Client: An asparagine sits among the exposed hydrophobic side chains of my target, a KTSC domain-containing protein from Rhodanobacteraceae. How does my nanobody meet that surface?

Target sequence: MKPYRNRSGKSGVASYEAGKGYIRVRFVNDGLYEYTDATPGRLHVKNMQALAEAGIGLSTYISRFVRDRYARKLD

Starting nanobody: QVQLVESGGGVVQPGRSLRLSCAASGFTSSYALMGWYRQAPGKQRELVASIFVNSGLTNYADSVKGRFTISRDNSKNTMYLQMNSLKPEDTAVYYCARFDWGRGGDSSSKLYWGQGTQVTVSS

Consultant: The structures, and every verdict on whether an edit strengthens, weakens or maintains binding, are computed rather than measured. Numbering runs sequentially along each chain.

That asparagine, the target's helical Asn47, hydrogen-bonds to the binder's Ser50 and Asn59. The binder's Phe52, Phe99 and Trp101 cover a patch that includes target Leu51, Ile56, Tyr61 and Phe65, while its Asp106 reaches the neighbouring loops.

Client: What does Ser50Phe/Asn59Trp do in the binder's CDR2?

Consultant: It comes out far behind in the prediction. Both original residues hydrogen-bond to target Asn47, and with bulky aromatics in their place the binder has no reliable pose. Lost polar pairing and crowding are plausible causes.

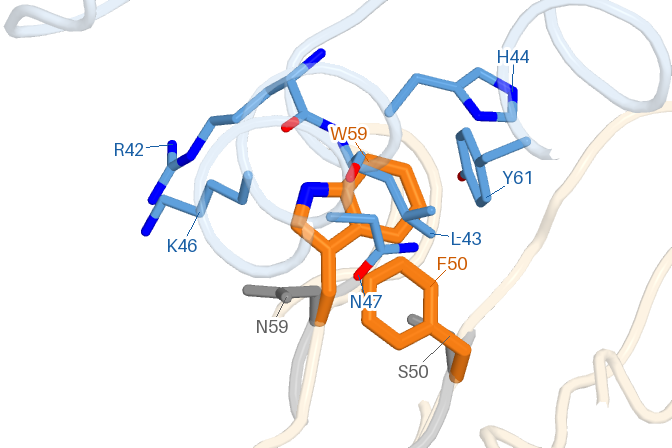
Ser50Phe/Asn59Trp is laid onto the earlier pose, with old side chains gray, new ones orange, and target residues, including Lys46 and Asn47, blue. These views use one predicted model apiece and draw its polar contacts as dashes; some don't hold up in repeat predictions, and the text doesn't count them.

Client: And Phe99Tyr/Ser107Asn, in CDR3?

Consultant: This variant is expected to be a weaker binder. Phe99 lies against target Gly57, Thr60, Tyr61 and Phe65, while Ser107 only grazes target Lys10. Burying an added hydroxyl could be costly, but the new arrangement is too uncertain to tell.

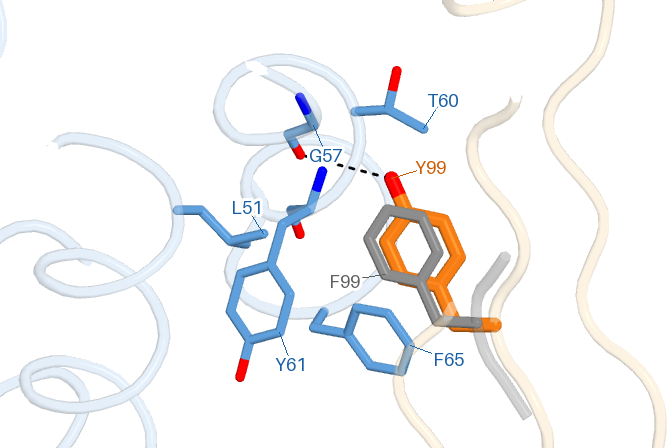
Phe99Tyr is shown with target Thr60, Tyr61 and Phe65.

Client: How about Arg103Leu/Asp106Trp in the same loop?

Consultant: The pair is expected to hurt. Arg103 hardly reaches target Ile56, but Asp106 hydrogen-bonds to the target's Ser11 and Gly57 backbone. Tryptophan probably suits that polar niche poorly, although no dependable pose emerges to confirm it.

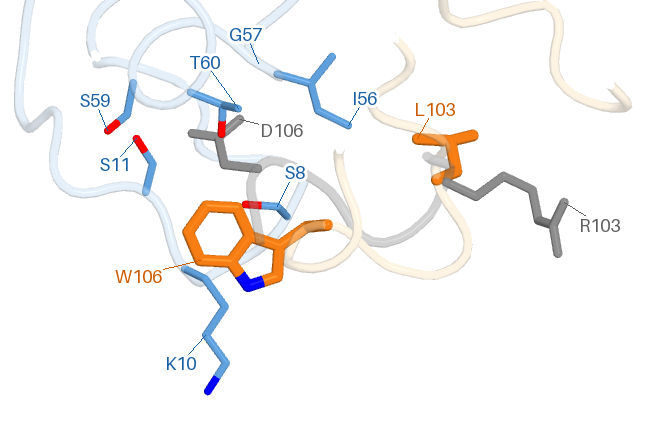
Arg103Leu/Asp106Trp appears beside target Ser11, Ile56 and Gly57.

Client: What happens with Trp101Met/Gly105Thr, also in CDR3?

Consultant: Predicted binding is about the same, so the starting design remains the current lead. Methionine keeps tryptophan's contacts with target Leu51 and Ile56 and adds Gly57, suggesting that another hydrophobic side chain can serve here. Thr105 settles against target Ser8, which glycine only brushes, while the binder's Asp62 loses its salt bridge to target Arg42.

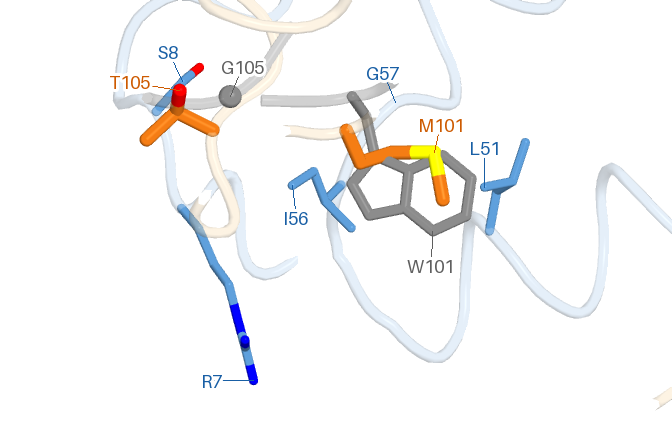
Trp101Met/Gly105Thr is drawn with target Ser8, Leu51 and Ile56.

Client: Phe52Thr/Ser109Leu?

Consultant: A much weaker binder is expected. In CDR2, Phe52 covers target Asn47, Ala50 and Leu51, and in CDR3, Ser109 rests on target Thr60. The variant cannot be placed with confidence. Threonine may leave the helix uncovered, or leucine may crowd its neighbours.

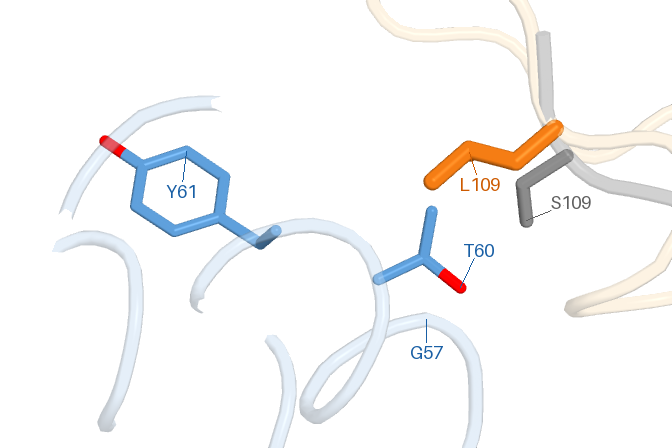
Ser109Leu is shown near target Gly57, Thr60 and Tyr61.

Client: Where does Asn59Tyr/Gly102Asn land?

Consultant: Far behind in the prediction. Asn59 leans on target Lys46 as well as bonding to Asn47, whereas Gly102 in CDR3 just skims target Ile56. No settled pose results. A ring may disrupt the asparagine pairing, though replacing glycine could also restrict the loop.

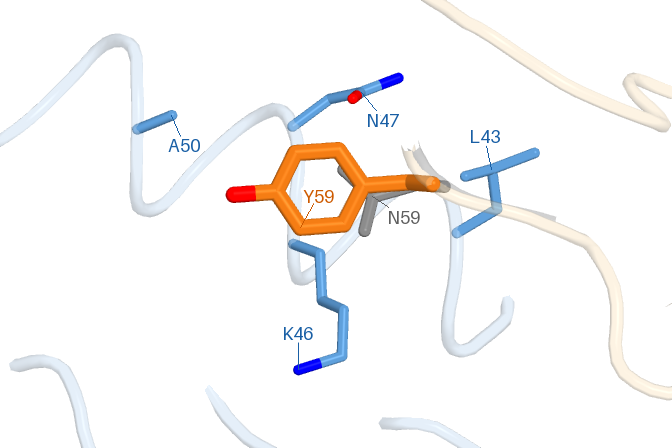
Asn59Tyr appears with target Leu43, Lys46 and Asn47.

Client: What about Leu33Trp/Asn59Leu?

Consultant: These edits are expected to hurt badly. Leu33 in CDR1 fits against target Asn47 and Tyr61, where tryptophan may be too large. Leucine at 59 is near asparagine's size but cannot make its side-chain hydrogen bond. The complex is uncertain, and either edit could be responsible.

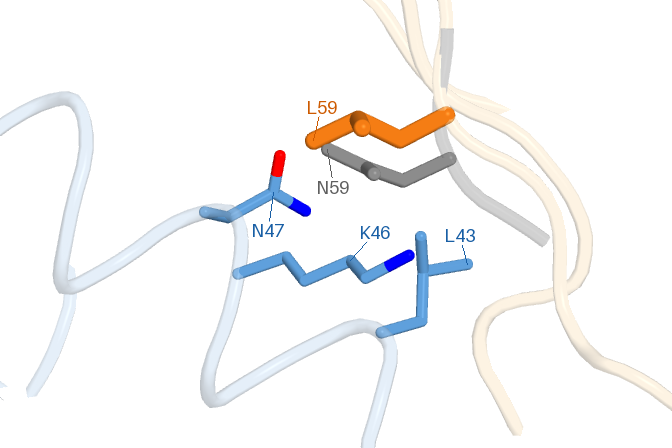
Asn59Leu is drawn beside target Leu43, Lys46 and Asn47.

Client: And Ser30Asp/Asn54Asp, in CDR1 and CDR2?

Consultant: It comes out roughly level in the prediction and is not kept. Neither position holds a steady contact with the target before or after, which probably explains why the added charges matter little.

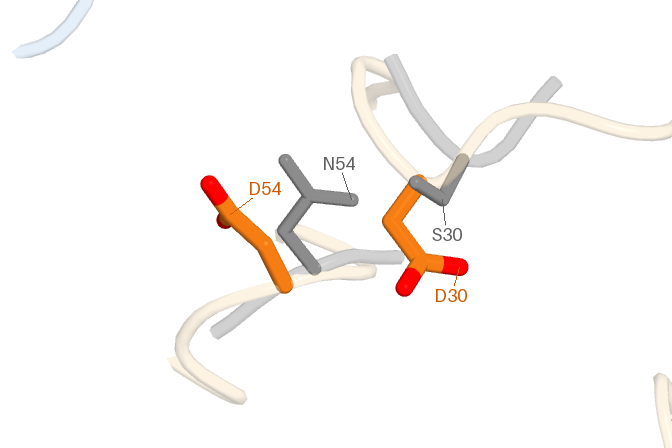
Ser30Asp/Asn54Asp is shown with no target residue close enough to draw.

Client: How does Phe52Gln/Phe99Val fare?

Consultant: The prediction puts it far behind. It removes both the ring over target Leu51 and the ring against target Tyr61 and Phe65, leaving no trustworthy pose. A polar glutamine and a small valine together may offer too little hydrophobic surface.

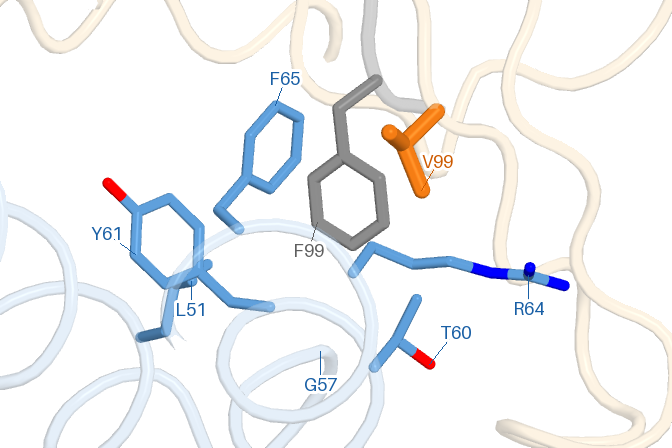
Phe99Val appears among target Thr60, Tyr61 and Phe65.

Client: What of Phe99Ile/Trp101Phe?

Consultant: This variant comes out ahead in the prediction and becomes the current lead. Ile99 keeps target Thr60 and Phe65, exchanging Gly57 and Tyr61 for Arg64. Phe101 keeps target Leu51 and shifts from Ile56 to Gly57 and Thr60. The binder's Tyr31 now meets target Ile56, although its Asp106 loses the bonds to target Ser11 and Gly57. The smaller hydrophobic side chains may fit together better, but neither edit can be credited alone.

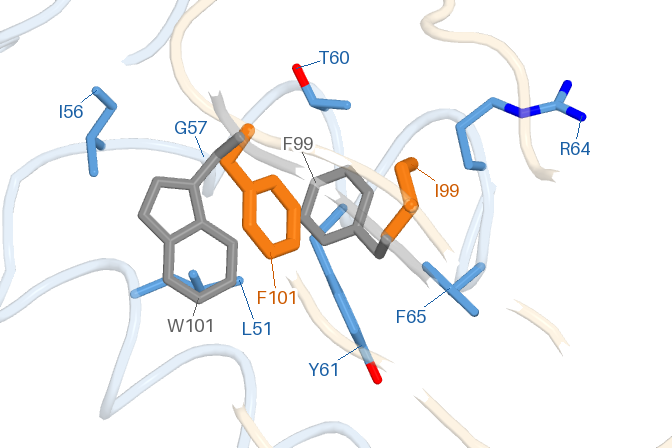
Phe99Ile/Trp101Phe is shown with target Leu51, Thr60, Arg64 and Phe65.

Client: From there, Tyr31Phe/Ser109Gly?

Consultant: It is expected to help, and both edits join the current lead. In CDR1, Phe31 retains target Ile56 and adds Leu51, nonpolar partners suited to a ring without a hydroxyl. Gly109 gives up serine's backbone hydrogen bond to target Arg64 and makes only glancing contact. Meanwhile the binder's Gly105 backbone bonds to target Thr60, and its Asp106 regains target Ser11, perhaps because glycine lets CDR3 resettle.

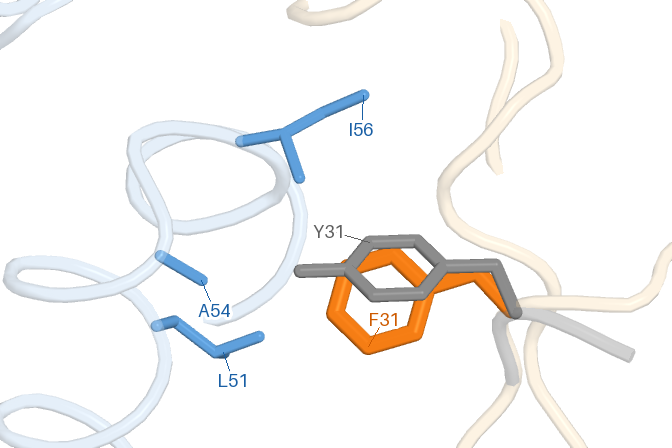
Tyr31Phe is drawn with target Leu51, Ala54 and Ile56.

Client: What does Ile99Phe/Leu111Glu do?

Consultant: It is expected to be a far weaker binder. Ile99 and Leu111, both in CDR3, rest against target Phe65 in the current lead, and the variant finds no convincing pose. A charge beside that ring may be unfavorable, but this pair cannot separate the two edits.

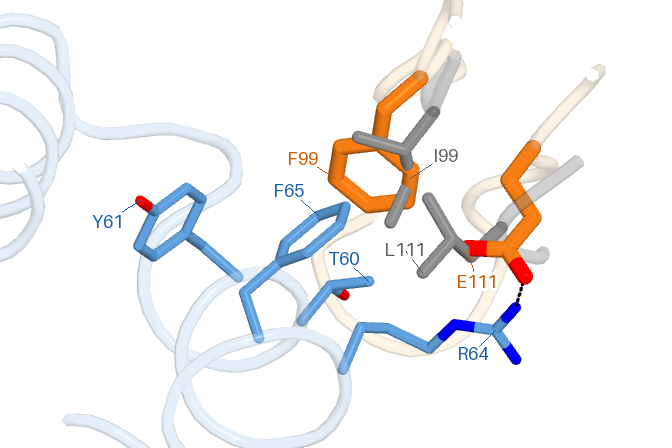
Ile99Phe/Leu111Glu appears beside target Thr60, Arg64 and Phe65.

Client: And Lys110Arg/Leu111Glu?

Consultant: That also falls far behind in the prediction. Position 110 has no lasting target contact with either side chain. Glu111 only brushes target Arg64 and Phe65, and the binder's framework Leu47 loses Phe65 too. This points toward the glutamate as the likelier problem.

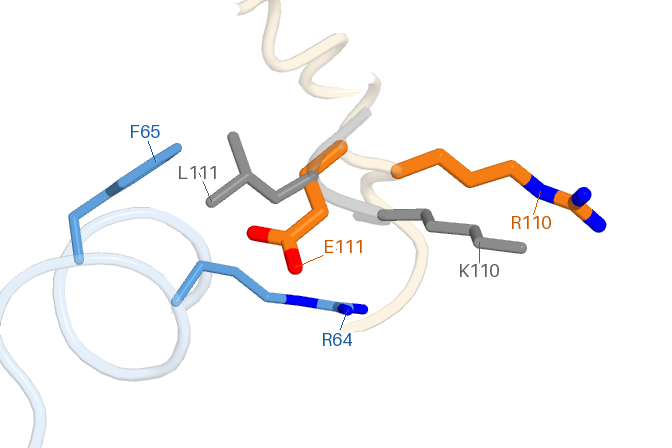
Lys110Arg/Leu111Glu is shown with target Arg64 and Phe65.

Client: How about Phe31Ile/Leu111Asp?

Consultant: The combination is expected to hurt greatly. Asp111 trades leucine's contact with target Phe65 for a salt bridge to Arg64, while Ile31 loses the ring's hold on target Leu51 and Ile56. The binder's Ile99 also leaves target Thr60 and Arg64, and its Leu47 leaves Phe65. The salt bridge apparently cannot repay so much lost packing.

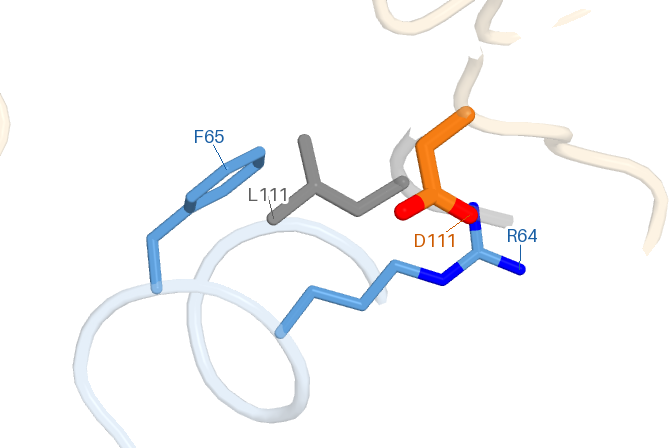
Leu111Asp is drawn beside target Arg64 and Phe65.

Client: What happens with Ile99Phe/Ser108Gly?

Consultant: A stronger binder is expected, and it becomes the current lead. Phe99 meets the same target residues as isoleucine: Thr60, Arg64 and Phe65. Gly108 grazes target Thr60, whereas serine has no steady partner. The binder's Asp106 swaps a hydrogen bond from target Ser11 to Ser8, while its Phe52 and Leu111 lose target Ala50 and Phe65, respectively.

These contacts don't clearly explain the gain, though a larger ring or a more flexible CDR3 might. The result does suggest that glutamate is the liability in Ile99Phe/Leu111Glu.

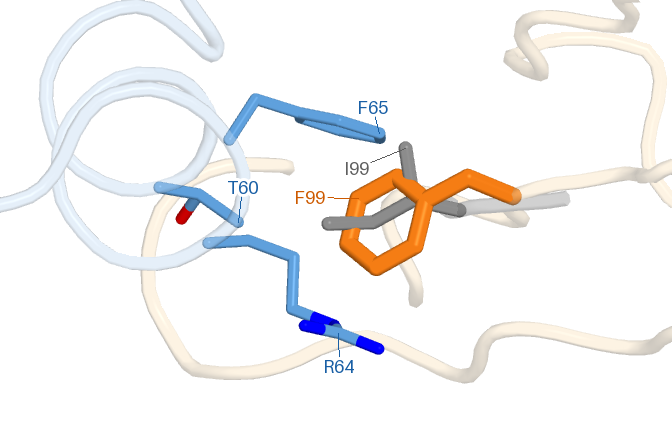
Ile99Phe appears with target Thr60, Arg64 and Phe65.

Client: Phe31Val/Leu111Glu?

Consultant: It comes out far behind in the prediction, without a reliable pose. Valine probably cannot span target Leu51 and Ile56 as Phe31 does. Leu111 now only skims target Arg64, so any harm from glutamate may reflect its charge or the loop's shape more than lost packing.

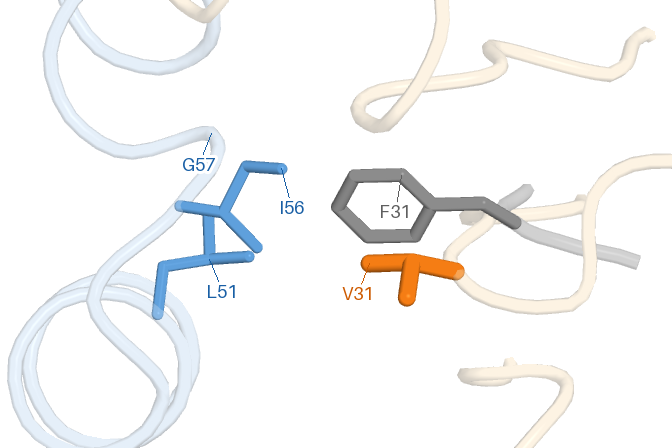
Phe31Val is shown near target Leu51, Ile56 and Gly57.

Client: And Asn59Leu/Asp106Trp?

Consultant: This is expected to be a much weaker binder. Asn59 bonds to target Asn47, and Asp106 now bonds to the target's Tyr4, Ser8 and Ser59 and the backbone of Gly57 and Ser59. The variant's placement is uncertain, but hydrophobic replacements would presumably leave those polar groups without partners.

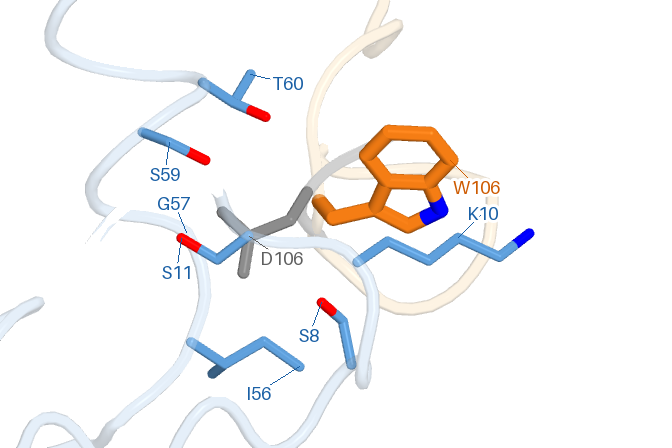
Asp106Trp is laid onto the earlier pose beside target Ser8, Ser11, Gly57 and Ser59.

Client: Which design is best overall?

Consultant: The one carrying Tyr31Phe/Trp101Phe/Ser108Gly/Ser109Gly, with position 99 back at phenylalanine. It comes out far ahead of the start in the prediction, and its interface is modelled with confidence.

Final nanobody: QVQLVESGGGVVQPGRSLRLSCAASGFTSSFALMGWYRQAPGKQRELVASIFVNSGLTNYADSVKGRFTISRDNSKNTMYLQMNSLKPEDTAVYYCARFDFGRGGDSGGKLYWGQGTQVTVSS

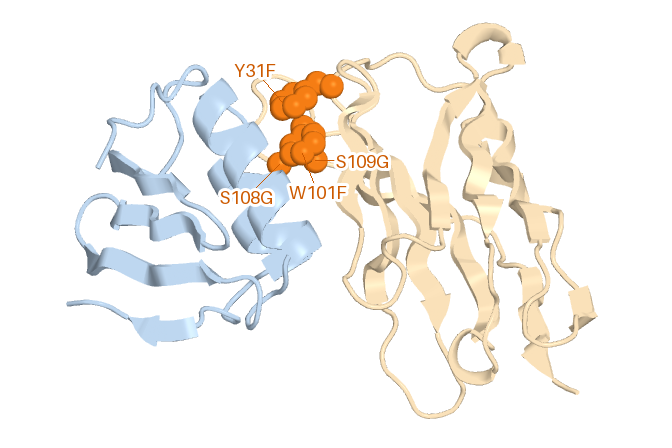
The whole final complex shows the target in pale blue and the binder in pale orange, with side chains that differ from the start as orange spheres.

Client: So what does this target want from a binder?

Consultant: The predictions favor a hydrophobic centre with polar anchors on either side, although paired edits make each position's role an inference. Phenylalanines at binder positions 31, 52 and 101 surround target Leu51, and phenylalanine or isoleucine at 99 covers target Thr60, Arg64 and Phe65. On one side, the binder's small, polar Ser50 and Asn59 pair with target Asn47. On the other, its Asp106 bonds to the target's hydroxyls and backbone. Glycines at binder positions 108 and 109 accompany predicted gains, perhaps by letting CDR3 adjust.

The predictions disfavor bulky or hydrophobic replacements at those polar anchors, smaller side chains at binder positions 31 and 52, and an acidic residue in place of its Leu111, even one that forms a salt bridge.